User: A tryptophan sits among leucines and basic residues on a helix of this Cyanophyceae glycosyltransferase. What does a 76-residue minibinder need to fit against it?

The target is MKDSAAAADANEAAVVFMPDMRKSNPYQARLAEALMKQGIAVAIKNYPPLFGLFFRQQNIYSSAVIIHLHWLDGLIGRAVYAHSGLRFKTWHALVAIDLYIFRLRGGRLFWTVHNLISHECPNPSREKKMRRLIASYAEGIHFHSHSAVLRAEQAYSIRLQRKAIVAAHASYHDDYPRDESRSESLAVEAGIKPNNFTFLFFGNLRRYKGLEDLVAAFSQLSGSHYRLLVAGAPFPGSSVDWLKDASGKDPRIRLRIGYVCDLDVAALFTVSDVLVAPYIATLSSGVVSLGLTFGIPMVLPEAARIYDLPGEAGAEYFAPGQLPEALARVEKRDLSLMQACNAKLGQSLTWKSMAETIAMAYQRGRSEH

The starting binder is MKYSFDPFDNEVLYEFDDEELFNGNYEGAQAIDHRRLKAFFRLVDRFDAEGVDEEEGFEIIYPKLLAIIDAYLKAP

Here is the predicted structure of the unmutated complex.
């Protein structure tokens, strides 16, 4: 993995992000760029493979270097996936001692919590123990919402209020260029006309209750003018045959299976009237952020209120079992008003603002030291 | 180790293979760490294979782990 041109020289970095997920997700590059514009040198690196993950960074950078963790799986996975309790205890001890030495030598740890617990985790108890360990050594823990702080306190059984840094997820406004020709051709390919009312599902396609519920709820709507556009790549190891079967039974269900390039992302949102995100998997949702980026009205489960955004003005929230009613209700809403509210909110959610909040937390800890 | 990432759900999936850790080629300080850790985890795996009680096994392992870390911290 190479450092990007936006990252600081290795010997000059004040902050090191780990792991490096820039090939898959623009989040770290955007945040690092915004921090650098505020005079903070940032490097982005993968977790070292062996020992001294944290205190060795002080040999490279400085004794007061900040390590800012994002996704923990590469750090804690060997403990969580261990074949035995003894291996688990050993990896847990290795990480604990590493963090202890790092902190003793003046190192500072920060953590942005992107997910609470992995849904694919083979051992949630071990994962919670490792996350508690990280939280106990962290000087500051970044959450994208106040509700996420409360949920994490419950899940990890620790108080986090004094360490919490709340800064909302920025929109991806500049990452997905709009192209009217591409939107028009996509509408034709998907069989979507201006007089249709189109619900959009966008994300990796796998068989799970949320997506199944959406298909079932949509099928209850009477009207030839409705469309359900389901777009995204199949999730690794998942079959989409069940979706193809559903589309065969209800021709109003339109499928766009495969990788979706950036221009096509914008096109999907442009041709659709409402985004439906029937499932939450993380403490912040990239799809909800995309919805705010494009200003699309949303249908979201009550559980998505953990994001604190959007509010009632931009989304129709539904209780368990009430998705069919929510689909009907959102059509009756003032969609232009919802669009305006979500667009305004999306424009206010910037990488600069997030970086300013995080930078203040970096400086505050330094001042009190 | 292999990453699977859904960019719109911000979820990361891993597949872990301990053999990558122990069969990798390493240089300098990491080569020393590799040899020490490899030998150490062979002991841990032996205890597992022999059915040694988890708590008793860790009581033996932990001082050895601390000795390895102490020796590493004293290296130039």
């Amino acid at each position: 993995m190479k450092d990007s041109a936006a990252a600081a020289d290795a010997n000059e970095a004040a902050v090191v992000f780990m792991p490096d997920m820039r090939k898959s997700n623009p989040y770290q590059a955007r945040l690092a760029e915004a921090l650098m514009k505020q005079g903070i040198a940032v490097a982005i690196k993968n977790y070292p493979p062996l020992f001294g993950l944290f205190f060795r960074q002080q040999n490279i950078y400085s004794s007061a270097v900040i390590i800012h963790l994002h996704w923990l799986d590469g750090l804690i996975g060997r403990a969580v996936y261990a074949h035995s309790g003894l291996r688990f205890k050993t990896w847990h001890a290795l990480v604990a001692i590493d963090l202890y030495i790092f902190r003793l030598r003046g190192g500072r740890l920060f953590w942005t919590v992107h997910n609470l617990i992995s849904h694919e985790c083979p051992n949630p108890s071990r994962e919670k123990k490792m996350r508690r360990l990280i939280a106990s050594y962290a000087e500051g823990i970044h959450f994208h919402s106040h509700s996420a702080v409360l949920r994490a306190e419950q899940a990890y059984s620790i108080r986090l209020q004094r360490k919490a840094i709340v800064a909302a997820h920025a929109s991806y406004h500049d990452d997905y260029p709009r192209d009217e020709s591409r939107s028009e051709s996509l509408a034709v390919e998907a069989g979507i006309k201006p007089n249709n009312f189109t619900f959009l599902f966008f994300g990796n396609l796998r068989r799970y209750k949320g997506l199944e519920d959406l298909v079932a709820a949509f099928s209850q709507l009477s009207g030839s003018h409705y469309r359900l556009l389901v777009a995204g790549a199949p999730f690794p190891g998942s079959s989409v045959d069940w979706l193809k079967d559903a589309s065969g039974k209800d021709p109003r269900i339109r499928l766009r299976i495969g990788y979706v390039c950036d221009l096509d992302v914008a096109a999907l949102f442009t041709v659709s009237d409402v985004l439906v995100a029937p499932y939450i998997a993380t403490l912040s949702s990239g799809v909800v952020s995309l919805g705010l980026t494009f200003g699309i009205p949303m249908v979201l489960p009550e559980a998505a209120r953990i994001y604190d955004l959007p509010g009632e003005a931009g989304a129709e929230y539904f209780a368990p079992g009430q998705l069919p009613e929510a689909l009907a209700r959102v059509e009756k809403r003032d969609l232009s008003l919802m669009q305006a509210c979500n667009a305004k909110l999306g424009q206010s959610l910037t990488w600069k603002s997030m970086a300013e909040t995080i930078a203040m937390a970096y400086q505050r800890g330094r001042s009190e030291h | 180790m292999k990453y699977s990432f859904d960019p719109f759900d911000n979820e990361v999936l891993y597949e872990f293979d301990d053999e990558e850790l122990f069969n990798g080629n390493y240089e300098g300080a990491q080569a020393i760490d590799h040899r020490r850790l490899k030998a150490f985890f062979r002991l841990v795996d032996r205890f597992d294979a022999e059915g040694v009680d988890e708590e008793e096994g860790f009581e033996i392992i932990y001082p050895k782990l601390l000795a390895i870390i102490d020796a590493y911290l004293k290296a130039p």

Advisor: The structures and outcomes here are all predictions rather than measurements, and real binding may differ. That tryptophan is the target's Trp91. The binder's second and third helices lie along the helix carrying it, its short first helix sits near target Arg78, and its long opening loop reaches toward target Phe202.

User: How does a candidate with L13F, F16Y and Q30M fare?

Advisor: Binder Leu13 starts against target Glu120 and Phe235, Phe16 against Gly77 and Tyr81, and Gln30 against Leu50. The candidate ranks about level with the start, which remains the baseline. The replacements add target Arg206, Tyr208, Arg78 and Pro49, so extra contact alone seems insufficient.

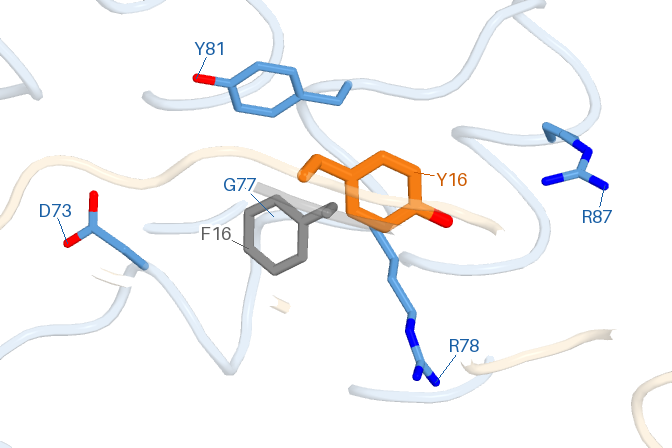
F16Y near target Gly77, Arg78 and Tyr81, with the old side chain gray, the new one orange and target residues blue. The close-ups each come from a single predicted structure, whose polar contacts are dashed; the text goes by what most predictions agree on, which may be fewer bonds.

User: What about V44A, D48Y and E54G?

Advisor: Binder Val44 rests on target Leu86 and Arg87, Asp48 hydrogen-bonds to Ser84, and Glu54 forms a salt bridge with Lys89. The predicted loss is large. Alanine keeps only Leu86, tyrosine meets Ser84 without the hydrogen bond, and glycine gives up the bridge. Any of these could contribute.

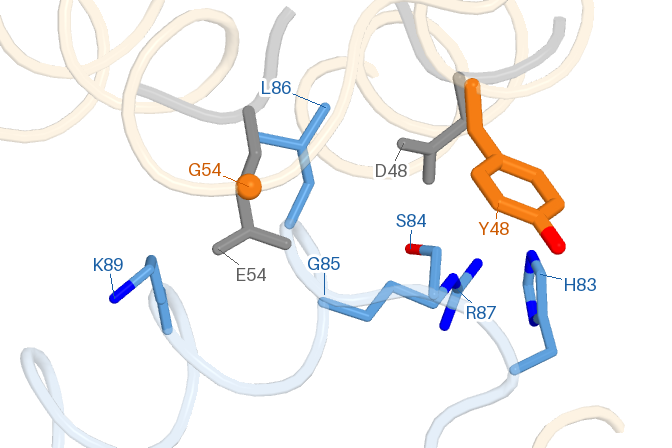
D48Y and E54G beside target Ser84, Leu86 and Lys89.

User: And Q30Y, V44L and E54H?

Advisor: Binder Gln30 touches target Leu50, while Val44 and Glu54 flank target Leu86. This candidate ranks lower. Tyrosine hydrogen-bonds to target Gln57 and the Leu53 backbone, and leucine reaches Thr90. The lost salt bridges, from binder position 54 to Lys89 and from Asp33 to Arg56, may outweigh those additions.

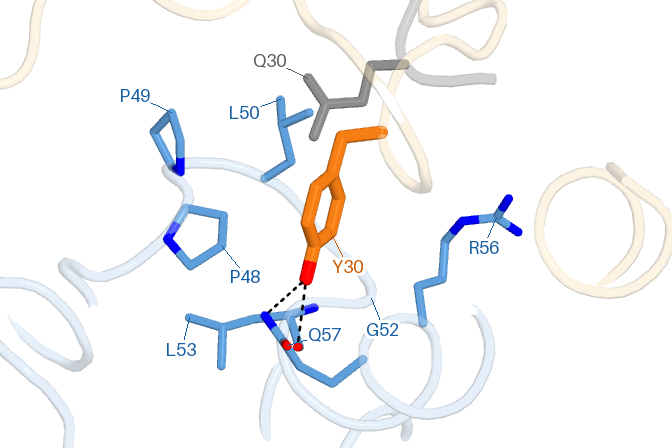
Q30Y among target Leu50, Leu53, Arg56 and Gln57.

User: What happens with E54Q and L65F?

Advisor: In the binder's third helix, Glu54 pairs with target Lys89 and Leu65 contacts Leu94. The mutations are predicted to weaken binding greatly. Phenylalanine spreads across target Ala93, Leu94 and Ile97, but neutral glutamine cannot form the salt bridge. The missing charge is a recurring suspect, though never changed alone.

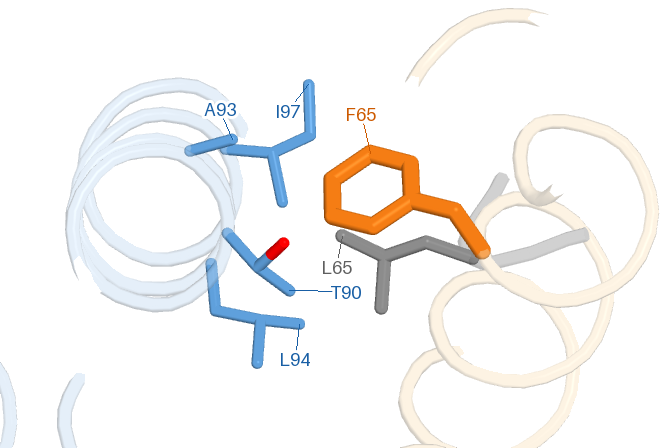
L65F facing target Ala93, Leu94 and Ile97.

User: How do F41W and F47L compare?

Advisor: Binder Phe41 nestles among target Arg87, Thr90, Trp91 and Leu94, and Phe47 covers Leu86. The ranking hardly moves. Tryptophan keeps all but Leu94, and leucine still covers Leu86, suggesting that both positions accept some hydrophobic variation.

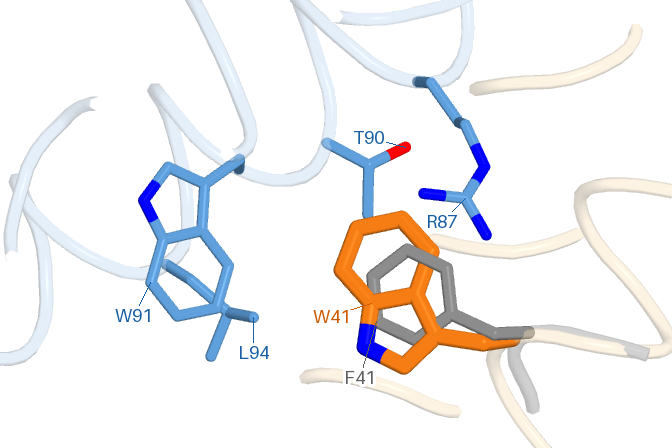
F41W with target Arg87, Thr90, Trp91 and Leu94.

User: What about Y14H with G57L?

Advisor: Binder Tyr14 lies on target Asp73 and Gly74, while Gly57 grazes Leu86. This is a much poorer predicted binder. Histidine hydrogen-bonds to Asp73 and leucine presses against Leu86, but the binder's loop loses hydrogen bonds to target Asn204 and Thr282. Loop rearrangement or crowding near Leu86 could be responsible.

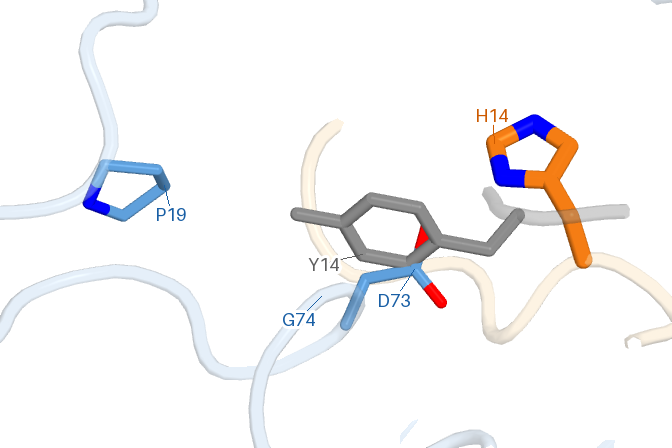
Y14H near target Pro19, Asp73 and Gly74.

User: And Y14H with Y72G?

Advisor: Besides Tyr14, this replaces binder Tyr72, which contacts target Phe51, Phe55 and Arg56. Predicted binding is essentially unchanged. Histidine now just brushes target Tyr81, and glycine makes a backbone hydrogen bond to Arg56. That casts suspicion on G57L in the previous candidate, although the histidine sits differently in each.

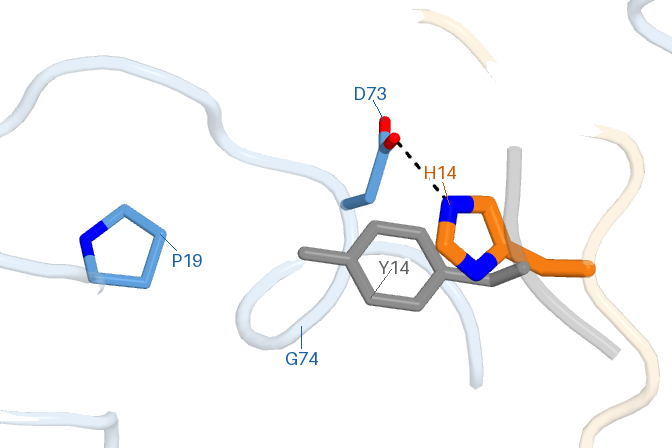
Y14H alongside target Asp73 and Gly74.

User: What do V12M and Y26M do?

Advisor: Binder Val12 touches target Met21 and Trp71, and Tyr26 touches Pro49 and Leu50. The candidate roughly ties with the baseline. The binder shifts and neither methionine makes firm contact, so the original contacts appear dispensable here.

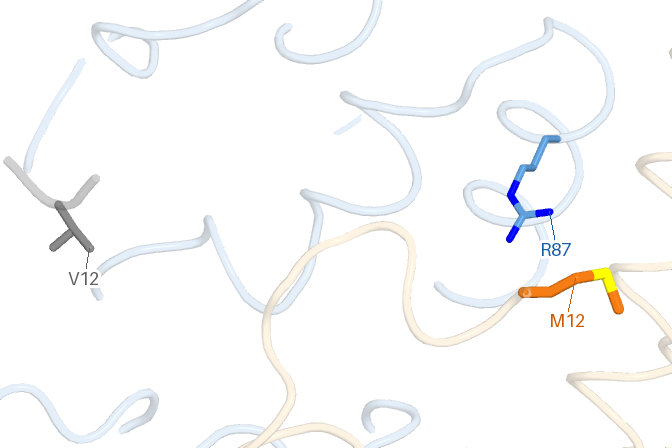
V12M near target Arg87, with the old binder overlaid on the new pose.

User: How about H34M, F40L and P76Q?

Advisor: Binder His34 only skims target Leu50, Phe40 rests on Thr90, and Pro76 has no stable partner. This candidate ranks far higher and becomes the baseline. Methionine settles onto target Pro49 and Leu50, while leucine scarcely reaches Thr90 and glutamine stays free. Elsewhere, binder Phe22 meets Trp91, and binder Asp6 and Asp18 form salt bridges with Arg206 and Arg78, respectively. Flexible, nonpolar methionine plausibly suits that hydrophobic patch better than histidine, but the mutations' effects cannot be separated.

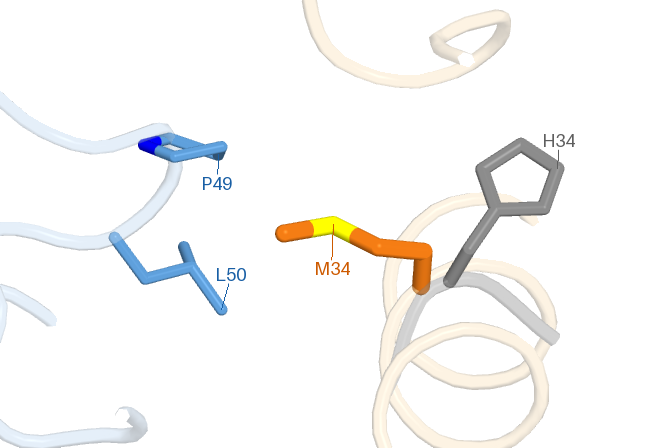
H34M beside target Pro49 and Leu50.

User: From that baseline, what about F8I and V44Y?

Advisor: Binder Phe8 now lightly touches target Tyr208 and Thr282, and Val44 fits between Leu86, Arg87 and Thr90. The predicted loss is severe. The binder cannot be placed reliably, so there are no contacts to explain it, though tyrosine may be too bulky for valine's place.

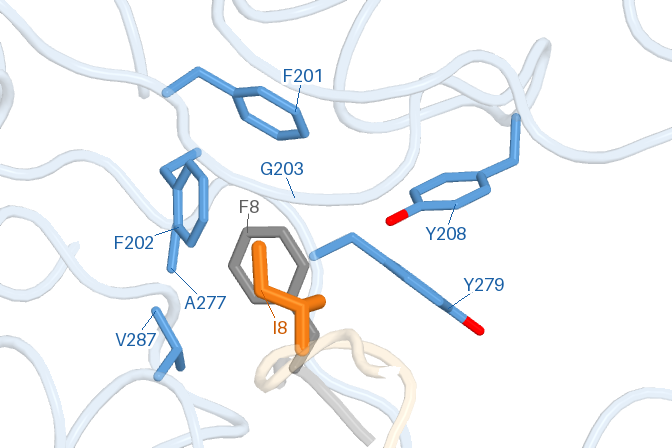
F8I with target Phe202, Tyr208 and Val287.

User: And F5H with L21E?

Advisor: Binder Phe5 lies against target Pro26, and Leu21 against Arg78. There is no clear change in rank. Histidine finds no lasting partner, while glutamate pairs with Arg78 and hydrogen-bonds to the target's Leu50 backbone. Lost loop interactions with target Asn204 and Arg206 may offset that.

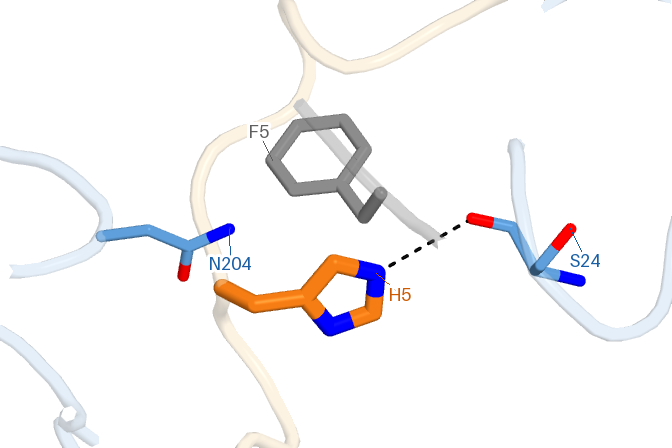
F5H near target Ser24 and Asn204, with the old binder overlaid on the new pose.

User: What follows from F5V and D45A?

Advisor: Binder Phe5 again starts on target Pro26, while Asp45 hydrogen-bonds to His83 and pairs with Arg87. Predicted binding holds about steady. Neither replacement keeps a stable contact, so this salt bridge appears expendable.

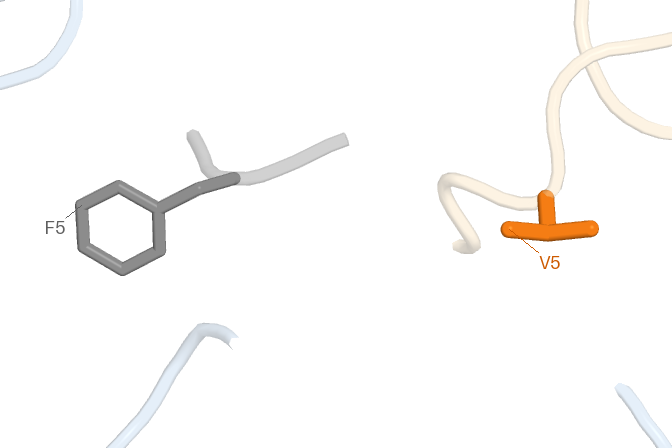
F5V with the old binder overlaid on the new pose and no target residue close enough to draw.

User: How do E11N, F41Y and Y62F fare?

Advisor: Binder Glu11 touches target Asn115 and Ser118, near the like-charged Asp73. Binder Phe41 contacts Arg87, Thr90 and Trp91, and Tyr62 contacts Ala93. The result is a poorer predicted binder. Asparagine hydrogen-bonds to target His119, but Tyr41 retains only Arg87 and Phe62 merely grazes Ile97. Since tryptophan is tolerated at position 41, tyrosine's hydroxyl may matter more than its size, though the other mutations could contribute.

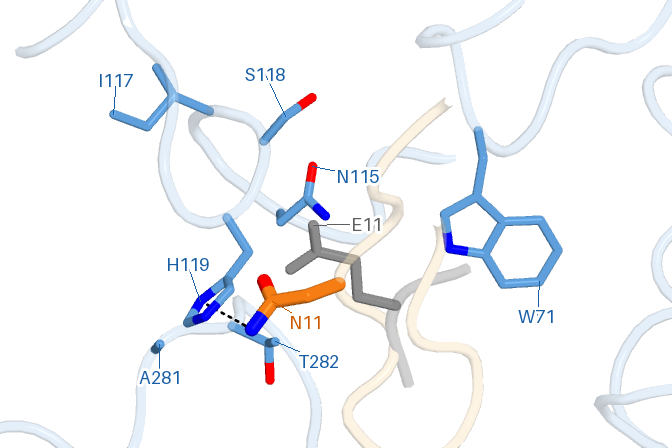
E11N among target Asn115, Ser118 and His119.

User: What about D48N, F58D and L73F?

Advisor: Binder Asp48 hydrogen-bonds to target Ser84, Phe58 spans Leu86, Lys89 and Ala93, and Leu73 brushes Ile101 and Arg105. The candidate ranks far lower. In a shifted pose, aspartate pairs with Lys89, phenylalanine meets Ile101, and asparagine lacks the Ser84 hydrogen bond. A new charge pair probably cannot replace that bond and Phe58's broad nonpolar cover.

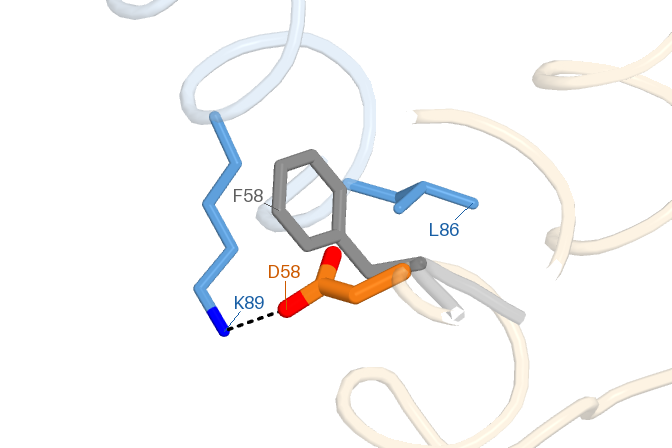
F58D near target Leu86 and Lys89, with the old binder overlaid on the new pose.

User: And Q30S with D33L?

Advisor: Binder Gln30 now hardly reaches target Pro49, and Asp33 has no consistent contact. The pair is predicted to strengthen binding and joins the baseline. Serine lies against target Phe54, and leucine lightly touches Leu50 and Phe54. Binder Tyr26 and Met34 also reach Phe54, and Phe41 regains Leu94. A smaller side chain and the removal of a charge may together let this hydrophobic patch close up.

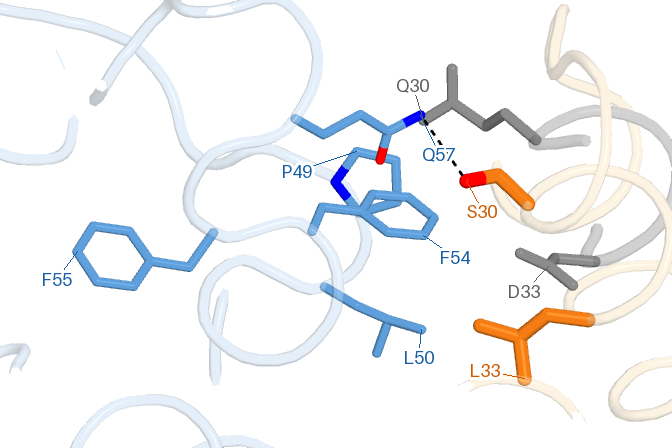
Q30S and D33L around target Pro49, Leu50 and Phe54.

User: What do S4Y and L21F do?

Advisor: Binder Ser4 has no regular partner, and Leu21 contacts target Pro49, Arg78 and Trp91. The ranking is about the same, so the baseline stays. Tyrosine reaches target Phe202 and Val260 and phenylalanine adds Leu50, but binder Phe41 loses Leu94, perhaps an even trade.

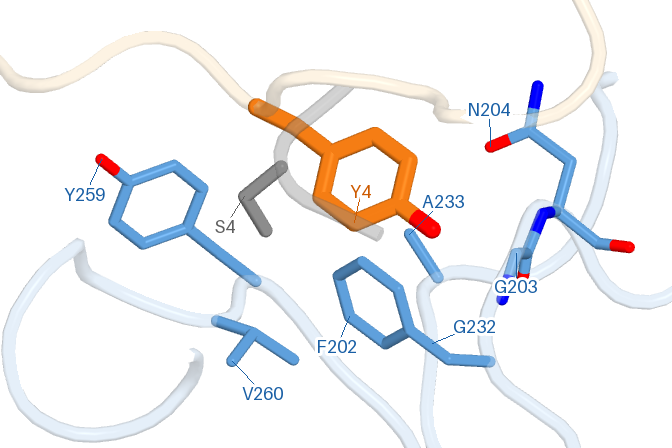
S4Y near target Phe202, Tyr259 and Val260.

User: Which design is best overall?

Advisor: The one carrying Q30S, D33L, H34M, F40L and P76Q ranks far above the start, with a confidently predicted interface. Its sequence is MKYSFDPFDNEVLYEFDDEELFNGNYEGASAILMRRLKALFRLVDRFDAEGVDEEEGFEIIYPKLLAIIDAYLKAQ

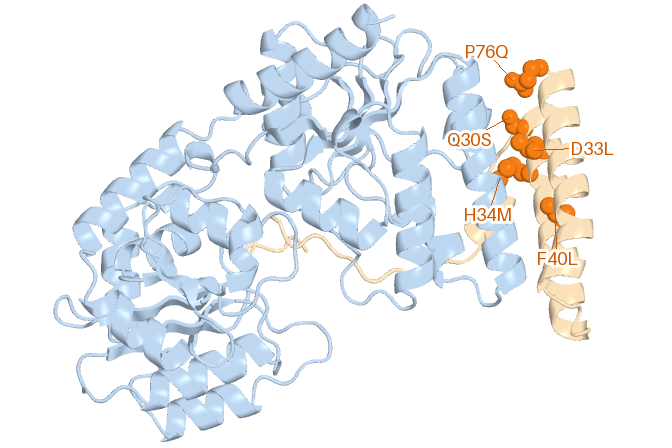
The whole final complex, with the target pale blue, the binder pale orange and side chains that differ from the start as orange spheres.

User: So what does this target want from a binder?

Advisor: The predictions favor hydrophobic cover along the target helix from Leu86 to Ile97, supplied by binder Phe41, a compact Val44, Phe58 and Leu65, with Phe22 against target Trp91. At one end, they favor acidic binder residues: Asp48 for target Ser84 and Glu54 for Lys89. Around target Leu50 and Phe54, they favor nonpolar side chains at binder positions 33 and 34 with a small one at 30.

They argue against removing those acids, making positions 41 or 58 more polar, or enlarging 44 or 57, although each warning rests on combined mutations. Extra contacts from the binder's opening loop bring no clear predicted gain, so the priority is a close nonpolar fit along the helices, with polar partners at its edge.